Mutating an antibody against ribosomal protein bS6

The surface this antibody covers is the face of a beta sheet and an adjoining loop, where methionines and aromatic rings lie among charged side chains. It belongs to small ribosomal subunit protein bS6 from Dictyoglomus turgidum. All structures and binding effects here are computed rather than measured, so they may be mistaken.

The target: MRKYEIMCLISPELSEEDFKTLYEGIQQDIQNLGGEVQNVDVWGKRTLAYPVKKFTEGYYVVMNFLFPQTQLPEFERRLKLREKLLRYMITLLEKEE

The starting antibody Fv: VH: QVQLQQSGPRLVRPSQTLSLTCAISGDSLSNRINFGSWIRQSPSRGLEWLGRTMLGGSSSNDYAVSVKSRITVNPDTSRNQFTLQLNSVTPEDTALYYCARGPLLYSSFSIIFEYWGQGTLVTVSS VL: QSALTQPASVSGSPGQSITISCTGTSSDIGGYDGVSWYQQHPDKAPKVLLYEVSKRPSGVSSRFSGSKSGNTASLTISGLQAEDQADYHCSSFRGIRYQVFGGGTKLTVL

Structure prediction before any mutation:
Amino acid sequence: MRKYEIMCLISPELSEEDFKTLYEGIQQDIQNLGGEVQNVDVWGKRTLAYPVKKFTEGYYVVMNFLFPQTQLPEFERRLKLREKLLRYMITLLEKEE
Amino acid sequence: QVQLQQSGPRLVRPSQTLSLTCAISGDSLSNRINFGSWIRQSPSRGLEWLGRTMLGGSSSNDYAVSVKSRITVNPDTSRNQFTLQLNSVTPEDTALYYCARGPLLYSSFSIIFEYWGQGTLVTVSS
Amino acid sequence: QSALTQPASVSGSPGQSITISCTGTSSDIGGYDGVSWYQQHPDKAPKVLLYEVSKRPSGVSSRFSGSKSGNTASLTISGLQAEDQADYHCSSFRGIRYQVFGGGTKLTVL
Repeated sequence: MRKYEIMCLISPELSEEDFKTLYEGIQQDIQNLGGEVQNVDVWGKRTLAYPVKKFTEGYYVVMNFLFPQTQLPEFERRLKLREKLLRYMITLLEKEE
Repeated sequence: QVQLQQSGPRLVRPSQTLSLTCAISGDSLSNRINFGSWIRQSPSRGLEWLGRTMLGGSSSNDYAVSVKSRITVNPDTSRNQFTLQLNSVTPEDTALYYCARGPLLYSSFSIIFEYWGQGTLVTVSS
Repeated sequence: QSALTQPASVSGSPGQSITISCTGTSSDIGGYDGVSWYQQHPDKAPKVLLYEVSKRPSGVSSRFSGSKSGNTASLTISGLQAEDQADYHCSSFRGIRYQVFGGGTKLTVL
């Protein structure tokens, strides 16, 4: 198990309720693939520096989680199926600096 | 225009706490995620990012590993400011300290240091 | 020691092109497109010159261009002018929450 962080940009078309359902669905995927969510930091709906797929806004959420590295390809496969997840970035956090 | 004005002492004794304030003025509200950061500069180290706090939002603070045990960066939304506290300073903490502000860019998830304060030269000596 | 490696100094004559390199690792420059460049004149705060590798803020001359390949980012200044004499700093994300700078490059215009 390694420590990861994911930052998500989610479609502004979603209601606050549907936004929560989406990132809770991502949390469930983490758990189902053998991981553990340690923190969820909701940054909310924000203006984008320039448009993404015609949107000028988007929801941001950041999650910290423990996860088996061997399951990352399957996790990303599931993430890419989520049409309302506009962008994401996964970062490995276990390196000491 | 957004302007950052720094204030704080310029001489600090070893083992004491360095405290600086960055006051923000002007209209830059685009509802973008913005971070207030502290960056210092010395001849031996060049520019060194120290840490950041999210302005006007979630409690998100991140600190450089080199100072993580000694640093605190706090927003002060009531005064439209953010602060630096660096504990247990040594002469190696002598530097020109800058505050900076900038948005998070969604495409790279990076922060631009778009606005900078005037700089405060802080000397740590007995 | 800076996290990103830049040459300590470069020089060029007016009208020439020069390139400043910034080398990191797969954990920063190689892994992220969050590379920025800052210009700093003497006794002034740094000013953003490029962001996201190659993008210019409004008001920055098209003489400044940027690129990256692998773990190395590059700033190119074409048509060198006397006012380009300054320090140049590269910066990159290292993970979502951390920022690193290069050691800086002093550009002398001869």

Numbering runs sequentially along each chain, not by an antibody scheme. Antibody residues carry VH or VL, and residues without a chain label belong to the target. Each mutant is built on and compared with the current lead, initially the starting design.

1. Q: Is VL Y98T enhancing, neutral or detrimental for affinity? A: Neutral, by prediction. Neither the large tyrosine nor the small threonine keeps a steady hold on the target from this CDR-L3 position, which probably explains the tie. The current lead stays.

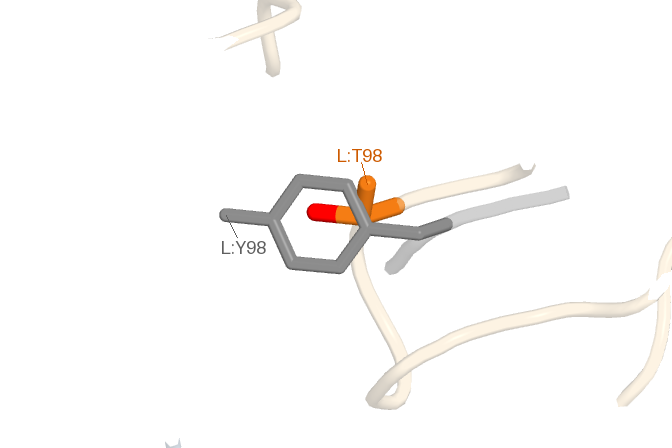
VL Y98T, with the old side chain gray and the new one orange; target residues, blue in other close-ups, are too distant to appear. The close-ups each come from a single predicted structure, whose polar contacts are dashed; the description keeps to bonds found in a majority of the models.

2. Q: True or false: VH M54R would outperform the current lead. A: False, it is predicted to underperform. The CDR-H2 methionine rests against Trp43, whereas the arginine mutant cannot be placed on the target with confidence. A charged group may be a poor substitute for that nonpolar contact.

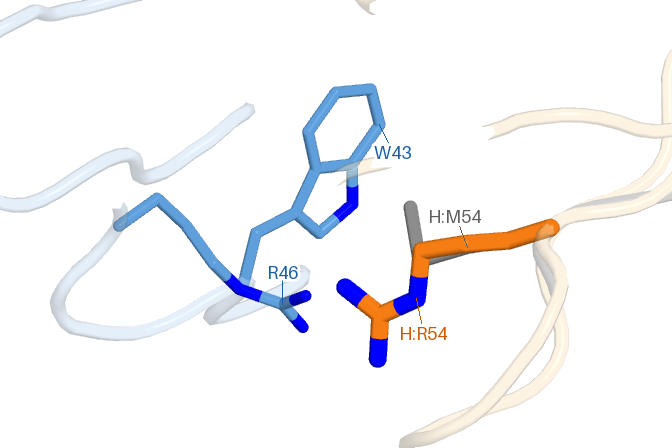
VH M54R laid onto the earlier pose, beside Trp43 and Arg46.

3. Q: Should I worry that VH S107Q + VL G95N might wreck binding? A: No, predicted binding improves greatly. In CDR-L3, asparagine settles against Thr91, which glycine only grazed. In CDR-H3, glutamine merely brushes Arg87, where serine made a backbone hydrogen bond. Nearby, VH Pro103 gains contact with Ala49 and VH Leu105 with Tyr50. This mutant alone cannot divide the credit, and both mutations enter the current lead.

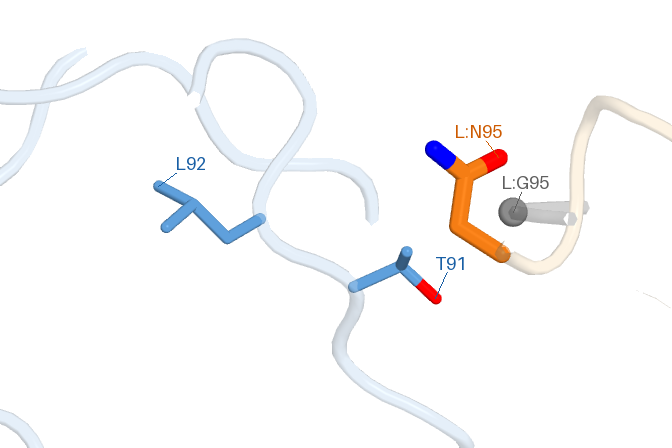
VL G95N beside Thr91 and Leu92.

4. Q: How would you classify VL I96L: enhancing, neutral or detrimental? A: Enhancing, in the model. This CDR-L3 side chain trades contact with Glu5 and Met7 for contact with Met89. Isoleucine and leucine are equal in size but branch differently, so the gain probably comes from shape. Leucine is carried forward.

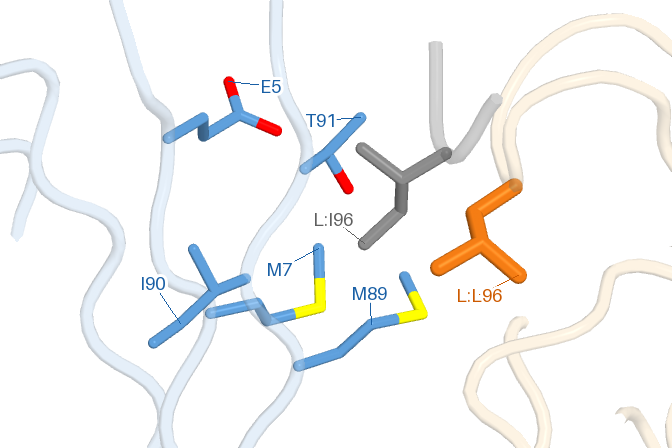
VL I96L among Glu5, Met7, Met89 and Thr91.

5. Q: True or false: VH P103V + VH Y106F would beat the current lead. A: False, weaker binding is expected. In CDR-H3, valine keeps proline's contact with Ala49. Phenylalanine still meets Leu9 and Leu48, but exchanges Pro51 for Tyr60 and loses tyrosine's hydrogen bond to the Val52 backbone. The missing hydroxyl is a plausible cause, though losing proline's rigidity could also matter.

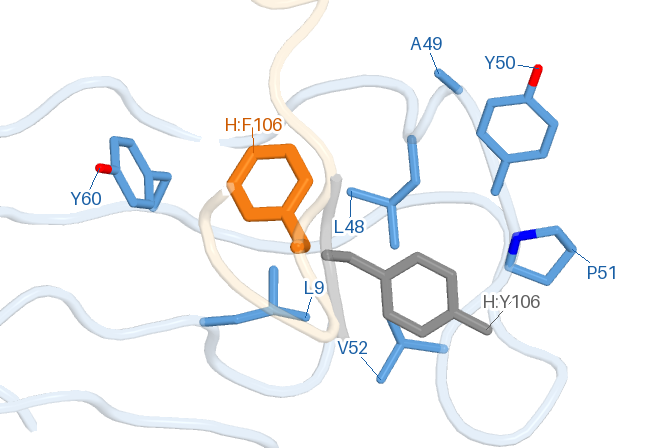
VH Y106F with Leu9, Leu48, Pro51, Val52 and Tyr60.

6. Q: I'm worried VH I112V might harm binding. Should I be? A: Yes, binding is predicted to worsen sharply. The CDR-H3 isoleucine leans on Tyr50, which valine, one carbon smaller, scarcely reaches. This suggests that nonpolar contact with that ring is valuable.

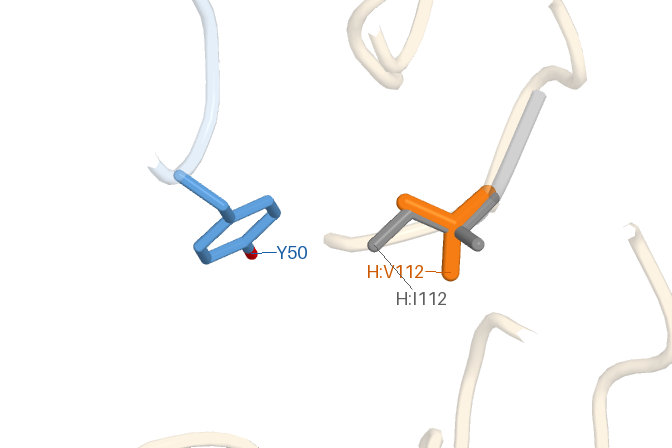
VH I112V next to Tyr50.

7. Q: Does VH S30I enhance affinity, reduce it or leave it alone? A: It greatly reduces predicted affinity. In CDR-H1, serine only skims Thr47, and isoleucine only skims Arg46. Elsewhere, hydrogen bonds from VH Asn31 to the Lys45 backbone and from VH Tyr106 to the Val52 backbone disappear. The bulkier residue may act indirectly, by shifting how the loops sit.

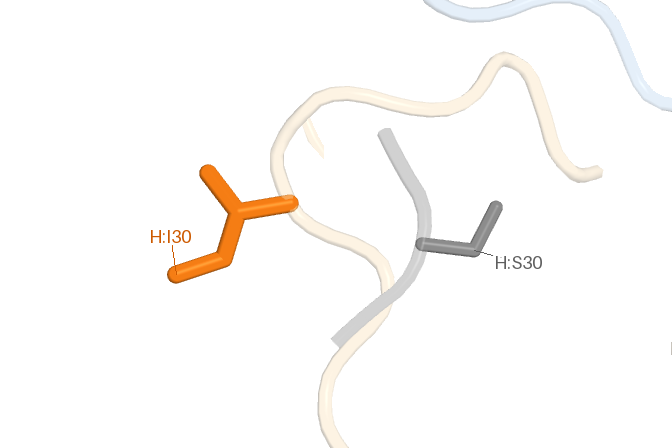
VH S30I, with the old binder laid onto the new pose and no target residue near enough to draw.

8. Q: True or false: VL N95G would bind better than the current lead. A: False, it is modelled as far weaker. Asparagine lightly touches Thr91 and Leu92 in the current lead, while glycine brushes only Thr91, and CDR-H3 loses contacts with Met7, Tyr50 and Val52. This reversal isolates one mutation from mutant 3 and supports the asparagine's value, perhaps because glycine leaves CDR-L3 too flexible.

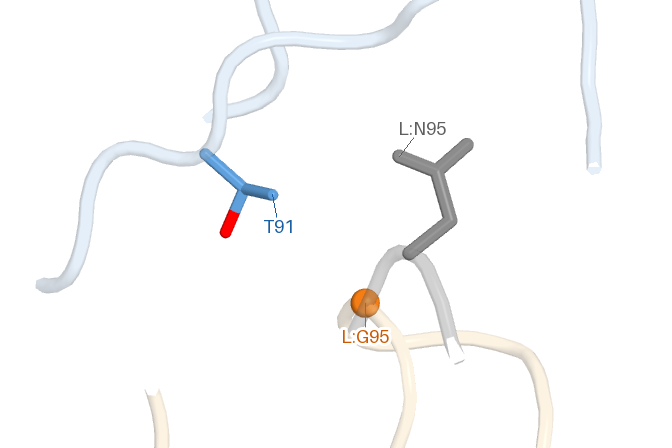
VL N95G near Thr91, with the old binder laid onto the new pose.

9. Q: Is there reason to fear VH L104I + VH S108N? A: Yes, computed binding falls steeply. In CDR-H3, leucine lies against Met7 and Tyr60, and serine just reaches Met89. The mutant has no reliable pose, so its contacts cannot explain the loss, and neither mutation can be singled out.

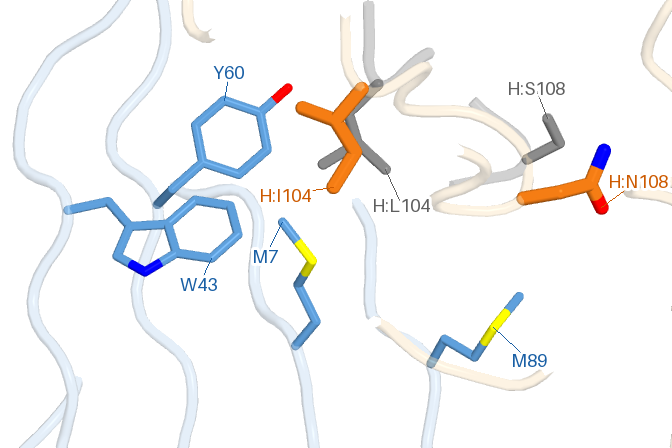
VH L104I + VH S108N with Met7, Trp43, Tyr60 and Met89.

10. Q: Enhancing, neutral or detrimental: which describes VH S58R? A: Strongly detrimental, by prediction. The CDR-H2 serine hydrogen bonds to Asp41. Arginine forms a salt bridge there, bonds to the Val42 backbone and touches Trp43, while VH Phe109 loses contact with Tyr60. These attractive local contacts do not explain the result, though accommodating arginine may disturb packing elsewhere.

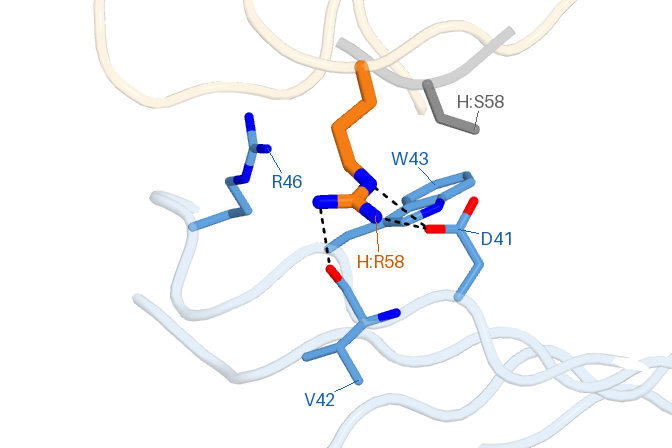
VH S58R with Asp41, Val42, Trp43 and Arg46.

11. Q: True or false: VL N95S would outdo the current lead. A: False, it is expected to fall short. Asparagine's light contacts with Thr91 and Leu92 give way to equally faint ones with Glu5, Thr91 and Leu93, and VL Leu96 comes off Met89. Asparagine may position this loop better than either smaller residue tried.

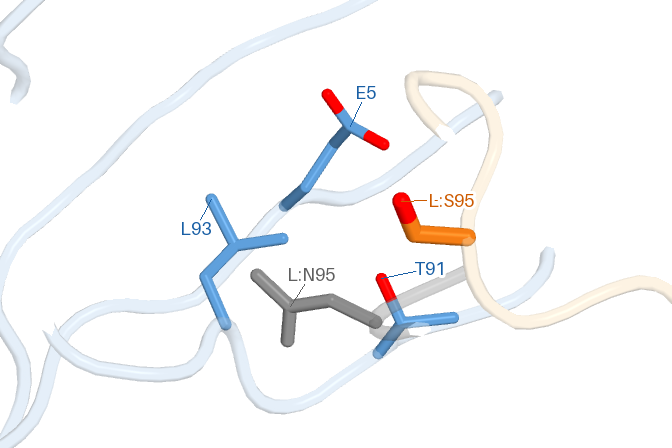
VL N95S near Glu5, Thr91 and Leu93, with the old binder laid onto the new pose.

12. Q: Should I worry about VH N31W? A: Yes, predicted binding is much worse. The CDR-H1 asparagine hydrogen bonds to the Lys45 backbone and pairs its own backbone with that of Thr47. With tryptophan, no trustworthy placement emerges, possibly because the large ring cannot fit where the two backbones meet.

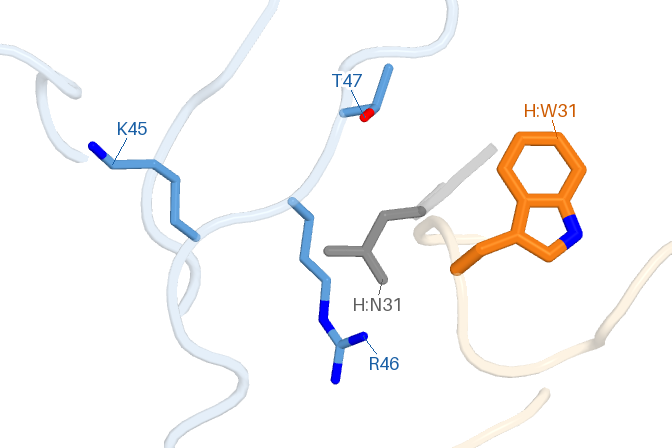
VH N31W beside Lys45, Arg46 and Thr47.

13. Q: Is VH R32G + VL L96I enhancing, neutral or detrimental? A: Detrimental, in the model. The CDR-H1 arginine lies along Thr47 and Ala49, whereas glycine only grazes Arg46 and Thr47. Isoleucine leaves Met89 and returns to Glu5 and Met7. Undoing mutant 4 probably contributes, so the cost of the glycine itself is unclear.

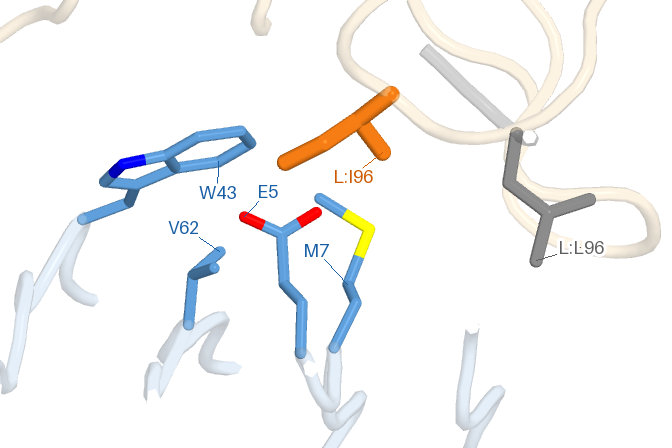
VL L96I near Glu5, Met7, Trp43 and Val62, with the old binder laid onto the new pose.

14. Q: True or false: VH S60R would outperform the current lead. A: True, it is predicted to bind better. The CDR-H2 serine has no lasting target contact. Arginine reaches Glu5 to form a salt bridge and lies against Trp43, so its length and charge both appear useful here. This mutant becomes the current lead.

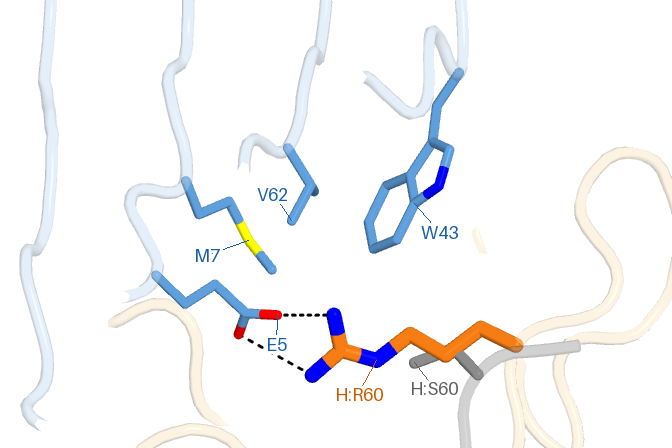
VH S60R with Glu5, Met7, Trp43 and Val62.

15. Q: I'm worried VH R60S + VH L104G might wreck binding. Should I be? A: Yes, a large loss is predicted, and the pose becomes uncertain. The pair removes both the arginine that meets Glu5 and Trp43 and the leucine that covers Met7 and Tyr60. Each removal plausibly hurts, but their shares are unknown.

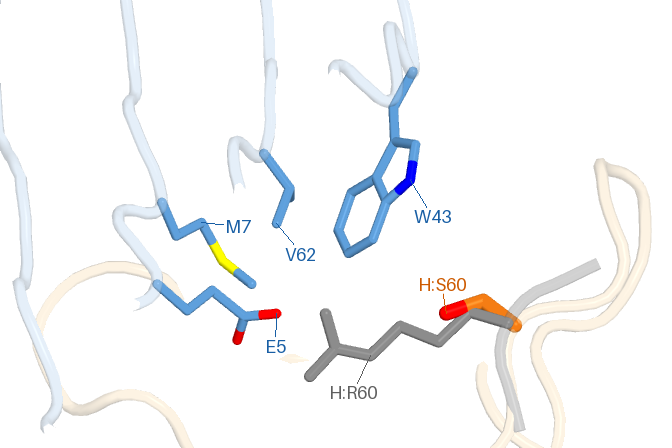
VH R60S laid onto the earlier pose, near Glu5, Met7, Trp43 and Val62.

16. Q: How does VL R97M rate: enhancing, neutral or detrimental? A: About neutral for predicted affinity. In CDR-L3, methionine preserves contact with Leu93 but gives up the salt bridge to Glu5. That bridge may be dispensable because VH Arg60 also pairs with Glu5. The current lead keeps its arginine.

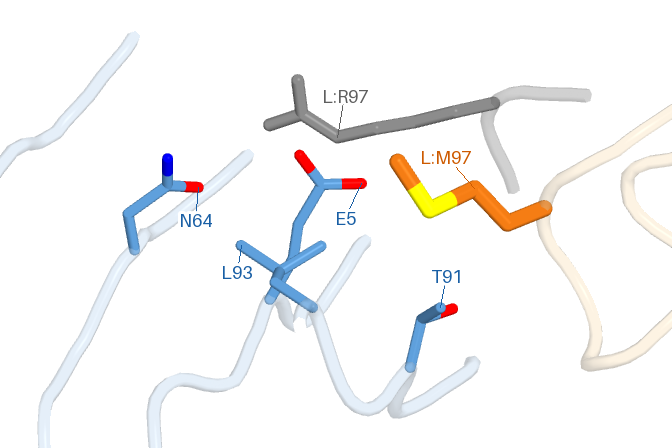
VL R97M with Glu5, Asn64, Thr91 and Leu93.

17. Q: True or false: VH E114L would beat the current lead. A: False, it is computed to underperform. The CDR-H3 glutamate hydrogen bonds to Tyr50, while leucine finds no stable partner. VH Tyr106 also loses its hold on Leu48, Pro51 and Val52, suggesting that the glutamate helps align CDR-H3 with the target's loop.

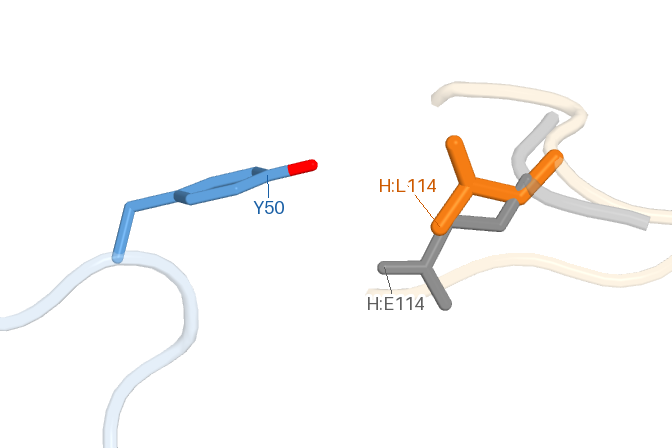
VH E114L next to Tyr50.

The best design overall is mutant 14, which carries VH S60R + VH S107Q + VL G95N + VL I96L. It has a confidently modelled interface and is predicted to bind far better than the start.

Its sequence: VH: QVQLQQSGPRLVRPSQTLSLTCAISGDSLSNRINFGSWIRQSPSRGLEWLGRTMLGGSSRNDYAVSVKSRITVNPDTSRNQFTLQLNSVTPEDTALYYCARGPLLYQSFSIIFEYWGQGTLVTVSS VL: QSALTQPASVSGSPGQSITISCTGTSSDIGGYDGVSWYQQHPDKAPKVLLYEVSKRPSGVSSRFSGSKSGNTASLTISGLQAEDQADYHCSSFRNLRYQVFGGGTKLTVL

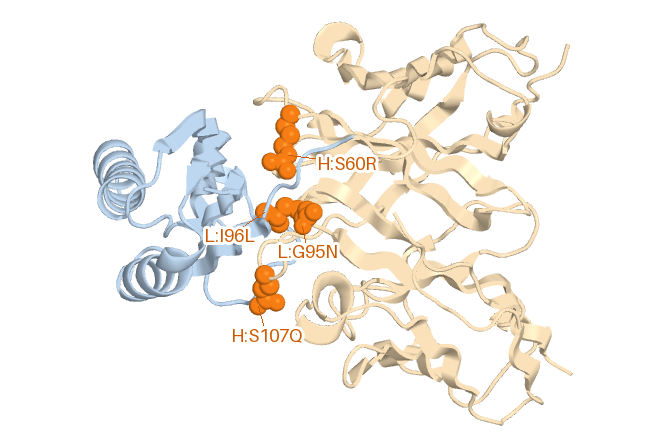
The final complex, with the target pale blue, the binder pale orange and side chains that differ from the start as orange spheres.

So what does bS6 want from a binder? The predictions favor nonpolar cover for its sheet: VH Leu104 and VH Phe109 over Met7 and Tyr60, VH Met54 on Trp43, and VL Leu96 on Met89, with asparagine next door at VL 95. They also favor a long, positive side chain at VH 60 to reach Glu5.

Around the target's loop, the preferred design combines packing with hydrogen bonds. VH Asn31 and VH Tyr106 bond to the target's backbone, while VH Ile112 and VH Glu114 give Tyr50 a nonpolar and a polar partner.

The predictions argue against bulky replacements at VH 30 and VH 31, arginine at VH 54 or VH 58, and smaller residues at VH 112 or VL 95. A new salt bridge appears worthwhile only when the surrounding packing survives.